User: The target is a cupin type-2 domain-containing protein from Chloroflexota.

Target sequence: METMVYPGWRELVTFSTEGPQPQGLLDAEGLKVVVAGLLPGQSIPPHPESLGIFHILEGKGWMTVAGERLAIEAGATVIVPGGVARGLEAQTQLAFMATRVAA

Starting nanobody, numbered sequentially along the chain: QVQLAETGGGLVQPGGARTLSCAASESLFNVSIVGWYRQAPGKPRELVAEITWDGWEKYGDSLKGRFTISRDNAANTVNLQMNNLAPEDTALYYCNAVLWIRGEDYHYWGQGTQVTVSS

The two are predicted to dock like this:
Amino acid sequence: METMVYPGWRELVTFSTEGPQPQGLLDAEGLKVVVAGLLPGQSIPPHPESLGIFHILEGKGWMTVAGERLAIEAGATVIVPGGVARGLEAQTQLAFMATRVAA
Amino acid sequence: QVQLAETGGGLVQPGGARTLSCAASESLFNVSIVGWYRQAPGKPRELVAEITWDGWEKYGDSLKGRFTISRDNAANTVNLQMNNLAPEDTALYYCNAVLWIRGEDYHYWGQGTQVTVSS
Repeated sequence: METMVYPGWRELVTFSTEGPQPQGLLDAEGLKVVVAGLLPGQSIPPHPESLGIFHILEGKGWMTVAGERLAIEAGATVIVPGGVARGLEAQTQLAFMATRVAA
Repeated sequence: QVQLAETGGGLVQPGGARTLSCAASESLFNVSIVGWYRQAPGKPRELVAEITWDGWEKYGDSLKGRFTISRDNAANTVNLQMNNLAPEDTALYYCNAVLWIRGEDYHYWGQGTQVTVSS
């Protein structure tokens, strides 16, 4: 694996009326990094997934983690253990980076 | 409610390739886990491949490498590329979308598209 440098997230994130359009930054065995955006009112319904690390880059909204609705905003980092259901809900335009790690 | 349409089935020669496509008109498709399953006559339905909203892939046993799932959220489609097909790949292939609602997975199924590999 070689060093990779990406432009700033604003050039990578796409906002779409069709929902999230994730842009992959890394797709390796057991590790995936994407950036994605949600328009106001869009959501990703909760579902159990592998360990997830979420960095909120812009906006405000909520993450639902294990059934609890947690307020989030730009600057927040949320770490969700594997097997724990998590989802996102945008109050404003919301941009985030998500890292997924296999168990 | 998610309605799914499969295309791309048909008759193919052994060793051939085929791409199946699953499409939906609803935006929930782009945030669901989408998968392909298959069922041959007299056999249980089995997972072929599935892909999450952010592109995490899983494959049925021994299918990785020959079969590749991909997702295009701009087009609201999920595709299954099948290579090096053999008669044992003959089956009805179903698209499936999964949403987790109140602690349970809810599955939405298409009608299926037949892939037949001549012997």

Reply: All structures and outcomes here are computed, so each verdict reflects a predicted interface and not a laboratory measurement.

User: What does F29S do? The binder's Phe29, in CDR1, has no consistent contact with the target.

Reply: The modelled interface deteriorates sharply, and the nanobody can no longer be placed reliably. No lost contact explains this, though the ring may help shape the loop. The starting design remains the parent.

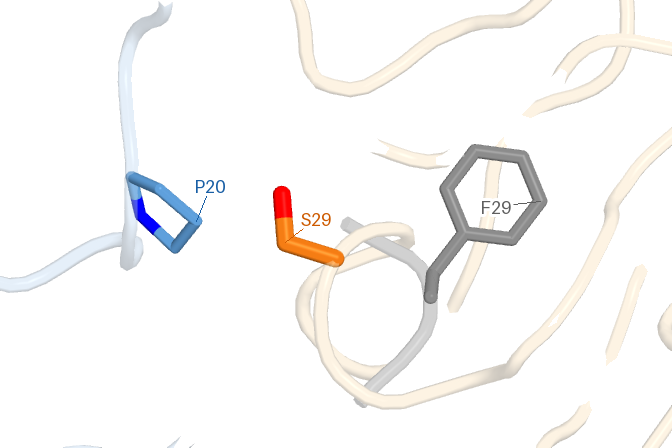
F29S laid onto the earlier pose near target Pro20, with the old side chain gray, the new one orange and target residues blue. Dashes in these pictures mark polar contacts in a single prediction; some don't hold up in repeat predictions, and the text doesn't count them.

User: What about V31R/D54E/G55L? Val31 rests on the target's Pro20, Ile44 and Pro45. In CDR2, Asp54 touches target Val34 and forms a salt bridge with target Arg100, while Gly55 grazes target Lys32.

Reply: The modelled interaction gets much weaker, with no dependable binding mode. Arginine may suit Val31's nonpolar surroundings poorly, and glutamate's extra length could misalign the salt bridge, but the three swaps cannot be judged separately here.

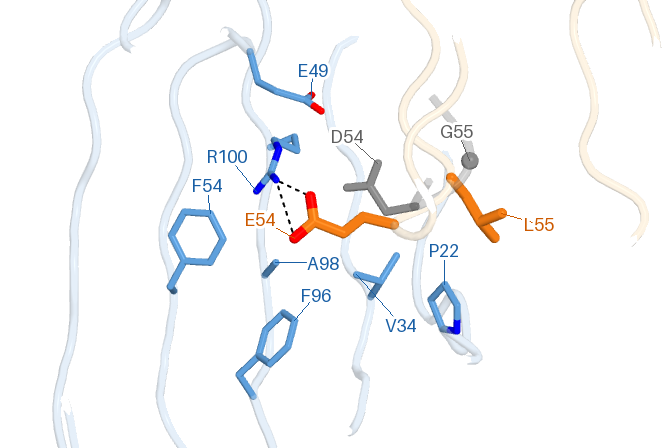
D54E and G55L, with target Pro22, Val34 and Arg100.

User: And W100M? The binder's Trp100, in CDR3, lies against the target's Pro46, His47, Pro48 and Ala85.

Reply: The modelled interface deteriorates. Methionine reaches only His47 and Pro48, and the binder's Asp105 loses its hydrogen bond to His47. A broad, flat ring probably covers this proline-rich loop better than a thin, flexible chain.

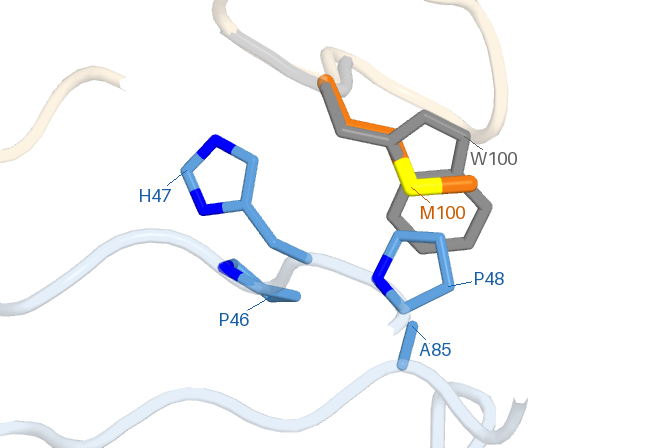
W100M, with target Pro46, His47, Pro48 and Ala85.

User: Trp53, in CDR2, contacts the target's Pro22, Ala36, Ile44 and Phe96. How does W53V fare?

Reply: The modelled interaction gets far weaker, and the binder's position becomes uncertain. Valine is hydrophobic too, but is probably too small to span this nonpolar pocket.

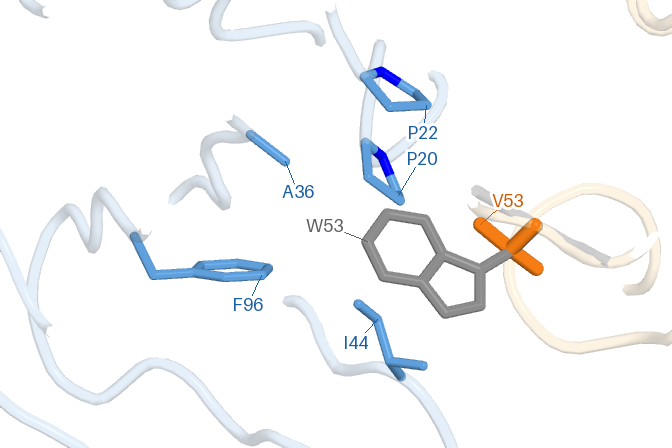
W53V laid onto the earlier pose, with target Pro22, Ala36, Ile44 and Phe96.

User: What happens with S27N/I33Q/V98Q? Ser27 brushes target Glu18, Ile33 leans on target His47, and Val98 in CDR3 just reaches that histidine.

Reply: This design's modelled interface deteriorates. Gln33 keeps contact with His47 and adds a hydrogen bond to it, but Asp105 loses its own. Asn27 and Gln98 remain marginal. The design may simply trade one bond for another while giving up nonpolar surface, though no single swap can be blamed.

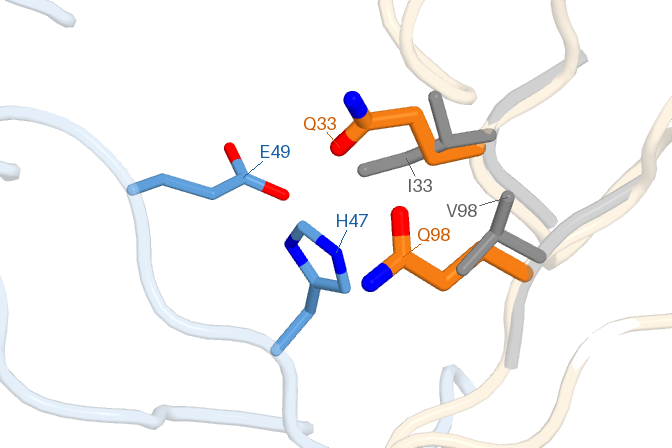
I33Q and V98Q, with target His47 and Glu49.

User: How about N30L/V31A/D54N? Asn30 hydrogen-bonds to the backbone of target Glu18, Val31 sits on the target's Pro20, Ile44 and Pro45, and Asp54 meets its Val34 and Arg100.

Reply: The modelled interface deteriorates severely, leaving no trustworthy arrangement of the complex. Leucine cannot make a side-chain hydrogen bond, alanine offers less surface, and asparagine lacks the charge for a salt bridge. Any of these could contribute.

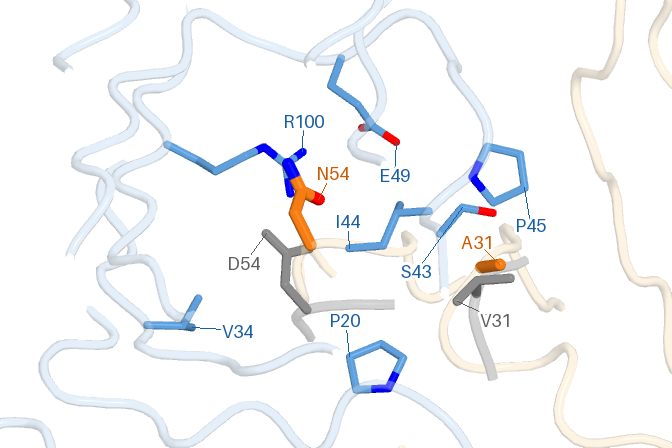
D54N and V31A laid onto the earlier pose, with target Pro20, Ile44, Pro45 and Arg100.

User: What does I33T do to the binder residue resting on target His47?

Reply: It makes the modelled interaction weaker. Threonine only skims His47, which suggests that isoleucine's larger nonpolar side chain supports the ring better.

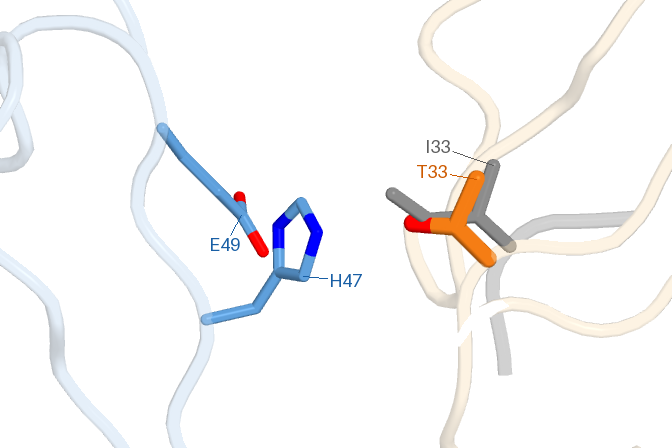
I33T, with target His47 and Glu49.

User: And G55L alone? Gly55 has just that faint contact with target Lys32.

Reply: The modelled interface improves, and this design becomes the parent. Leu55 settles against the target's Pro22 and Val34, and its backbone hydrogen-bonds to Lys32. Trp53 gives up Pro22, Asp54 gives up Val34, and the binder's Glu57 comes near the like-charged target Asp27.

Covering nonpolar surface and gaining the backbone bond apparently outweigh those costs. This also suggests that the trouble in V31R/D54E/G55L involved the other two swaps.

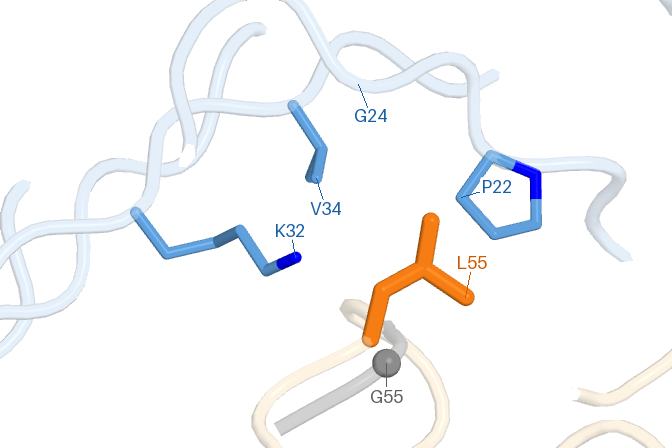
G55L, with target Pro22, Lys32 and Val34.

User: What about W56R? Trp56, in CDR2, spreads across the target's Gly30, Leu31, Lys32, Arg100 and Ala102.

Reply: The modelled interaction gets much weaker, and no reliable placement emerges. The indole ring can lie along the long side chains of lysine and arginine. The swap removes that surface and probably brings a positive charge close to two others.

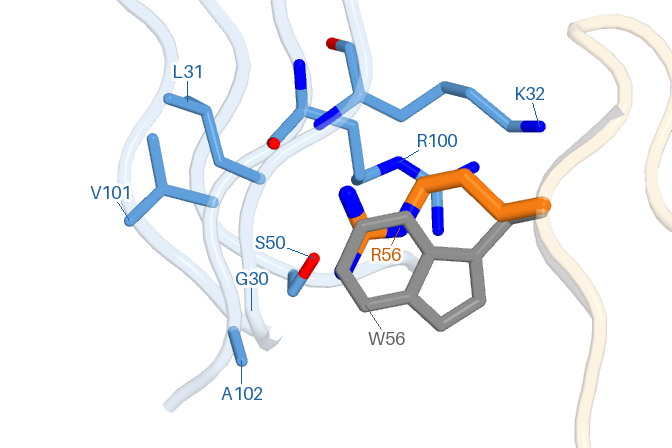
W56R laid onto the earlier pose, with target Gly30, Leu31, Lys32, Arg100 and Ala102.

User: How does I33F/D54T/W56Y compare? Ile33 touches target His47, Asp54 pairs with target Arg100, and Trp56 covers the patch around target Lys32 and Arg100.

Reply: The modelled interface deteriorates greatly, and the docking is uncertain. Threonine cannot keep the salt bridge, tyrosine is smaller than tryptophan, and phenylalanine might crowd His47. Their separate effects are unknown.

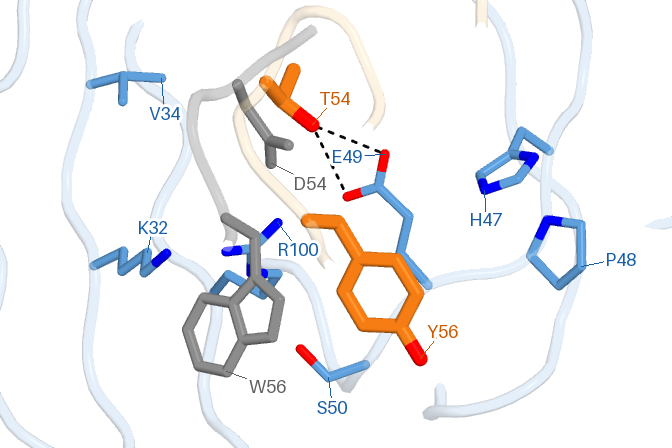
W56Y and D54T, with target Lys32, Val34 and Arg100.

User: And S27T/N30P/D54G? In this parent Ser27 rests on target Glu18, Asn30 bonds to that residue's backbone, and Asp54 has its salt bridge to target Arg100.

Reply: Here the modelled interaction gets far weaker. Thr27 only brushes Glu18, Pro30 grazes Glu18 and Pro20, and Gly54 hardly reaches Lys32 and Val34. Trp53 also loses target Ala98. Removing both the hydrogen bond and the salt bridge is a plausible cause, though their shares are unclear.

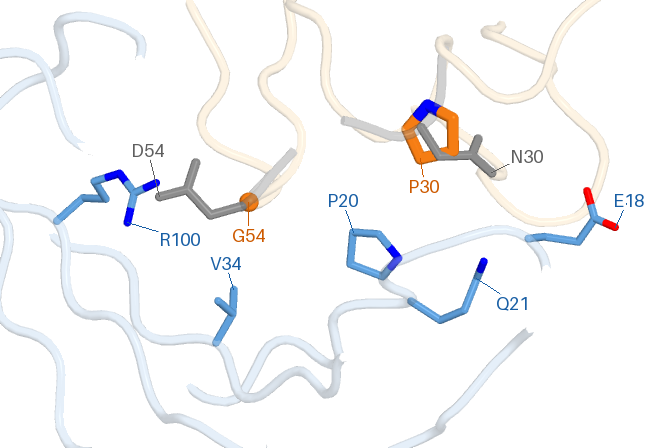
D54G and N30P, with target Glu18, Pro20, Val34 and Arg100.

User: Trp53 now sits among the target's Val34, Ile44, Phe96 and Ala98. What does W53M give?

Reply: A large deterioration of the modelled interface, with the binder's location in doubt. Methionine is longer than valine, yet presumably still lacks the breadth and rigidity to fill the pocket.

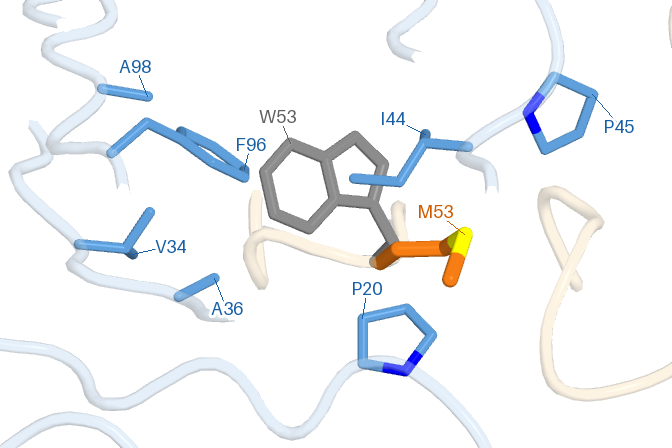
W53M, with target Val34, Ile44, Phe96 and Ala98.

User: What about W53E, at the same tryptophan with the same four neighbors?

Reply: The modelled interaction again gets much weaker, without a credible binding mode. Like valine and methionine, glutamate lacks the large ring, and it would also put a charge into nonpolar surroundings.

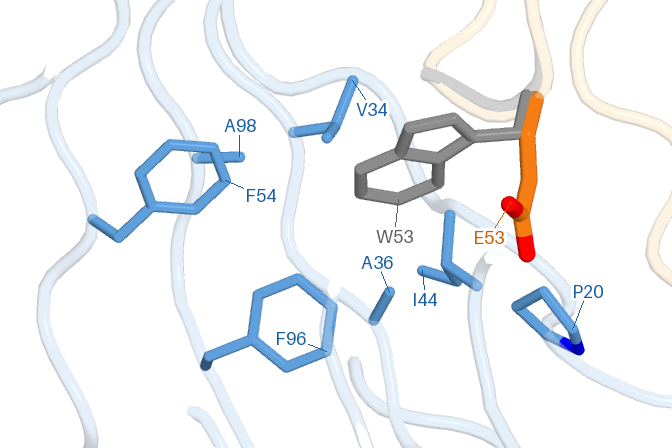
W53E laid onto the earlier pose, with target Val34, Ile44, Phe96 and Ala98.

User: How does F29S fare on the parent carrying Leu55? Phe29 still has no regular partner on the target.

Reply: This time the modelled interface improves, so the parent now carries F29S/G55L. Ser29 tucks against target Pro20, perhaps because a small side chain lets the loop approach differently. Leu55 is the only sequence difference between the two F29S designs, and it may steady the complex enough for CDR1 to adjust. A swap's effect can depend on the rest of the binder.

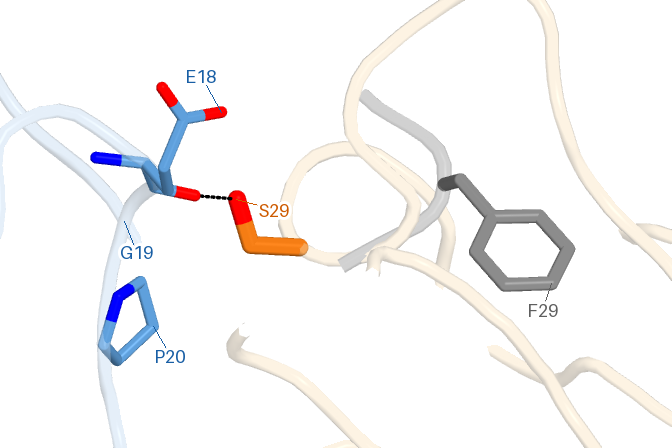
F29S with the old binder laid onto the new pose, beside target Glu18, Gly19 and Pro20.

User: What does S32N do? Ser32, in CDR1, lies against target His47.

Reply: The modelled interface is essentially unchanged, and the parent stays. Asn32 keeps the His47 contact and hydrogen-bonds to the backbone of target Pro45 and Pro46. Those bonds may only repay the cost of taking the polar groups out of water.

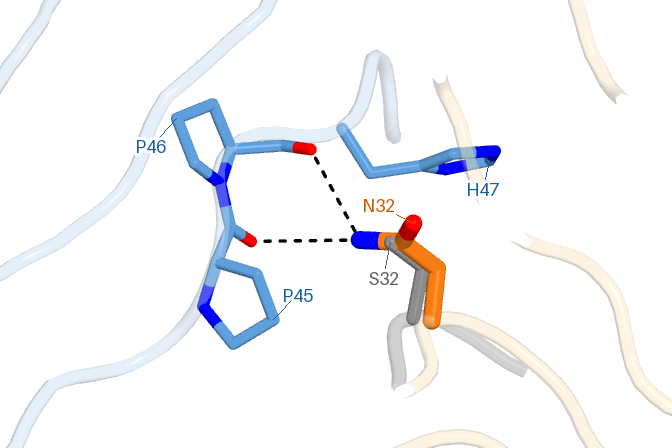
S32N, with target Pro45, Pro46 and His47.

User: And S27L/V31L/S32N? At this point Ser27 just brushes target Glu18, Val31 grazes target Pro45, and Ser32 touches target His47.

Reply: The modelled interaction gets stronger, and all three swaps pass into the parent. Asn32 makes the same two backbone bonds and keeps His47, Leu27 skims target Thr17 and Glu18, and Leu31 has no lasting target contact. Since S32N alone is neutral, one or both leucines seem to matter, possibly together with Asn32. The contacts do not show how.

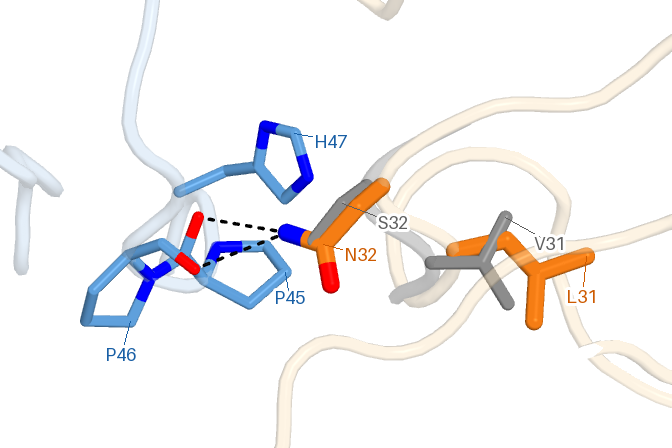
S32N and V31L, with target Pro45, Pro46 and His47.

User: What happens with D54F? Asp54 still forms its salt bridge with target Arg100.

Reply: The modelled interface deteriorates sharply. The new ring contacts the target's Ile44, Phe54, Phe96 and Ala98. Trp53 leaves Val34 and Ala98 for Pro20 and Pro22, and Ser29 gains target Gly19. The phenylalanine seems to compete for Trp53's pocket, and the new contacts apparently cannot make up for that shift and the lost salt bridge.

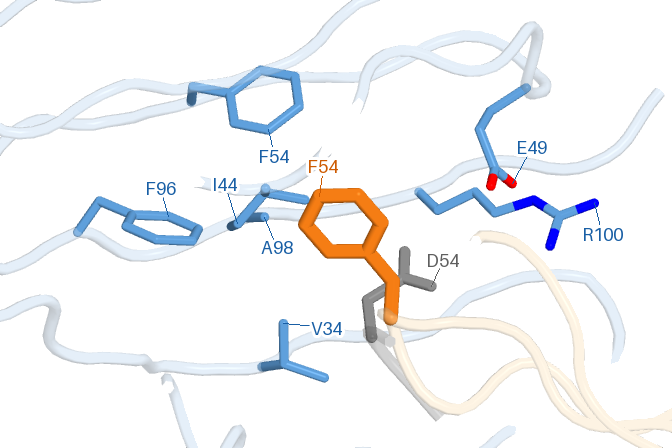
D54F, with target Ile44, Phe54, Phe96, Ala98 and Arg100.

User: Which design is best overall?

Reply: The one carrying S27L/F29S/V31L/S32N/G55L. Its modelled interaction is far stronger than the starting design's, and its interface is predicted with confidence.

Final sequence: QVQLAETGGGLVQPGGARTLSCAASELLSNLNIVGWYRQAPGKPRELVAEITWDLWEKYGDSLKGRFTISRDNAANTVNLQMNNLAPEDTALYYCNAVLWIRGEDYHYWGQGTQVTVSS

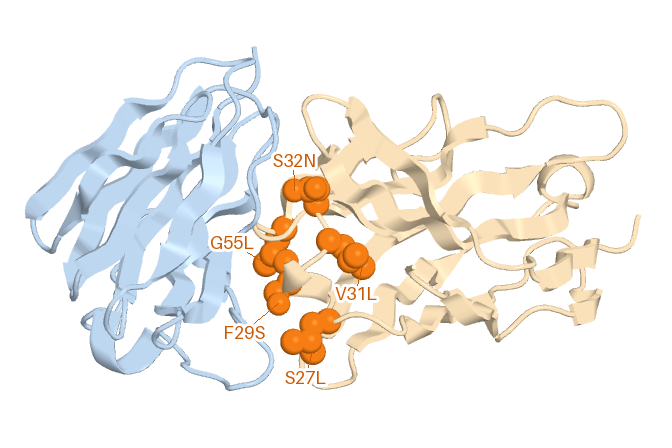
The whole final complex, with the target pale blue, the binder pale orange and the side chains that differ from the start as orange spheres.

User: What does this target want from a binder?

Reply: In CDR2, the predictions favor tryptophan at 53 to fill the pocket of target Val34, Ile44, Phe96 and Ala98, and tryptophan at 56 to cover the patch around target Lys32 and Arg100. Between them, they favor aspartate at 54, paired with Arg100, and leucine at 55 against target Pro22. The binder's Thr52 also hydrogen-bonds to Arg100.

Around target His47, they favor a broad ring at binder position 100 and isoleucine at 33, with Asp105 keeping its hydrogen bond. Near target Pro20, whose backbone bonds to framework Asn73, serine at 29 is favored once Leu55 is present. Leu27, Leu31 and Asn32 are supported only as a set.

The predictions argue against smaller side chains at 33, 53 and 100, charge in Trp53's pocket, and a positive residue at 56. Every design that replaces Asp54 fares much worse, although only phenylalanine is tried there alone. Extra contacts are no guarantee of a better modelled interface, especially when they cost an existing one.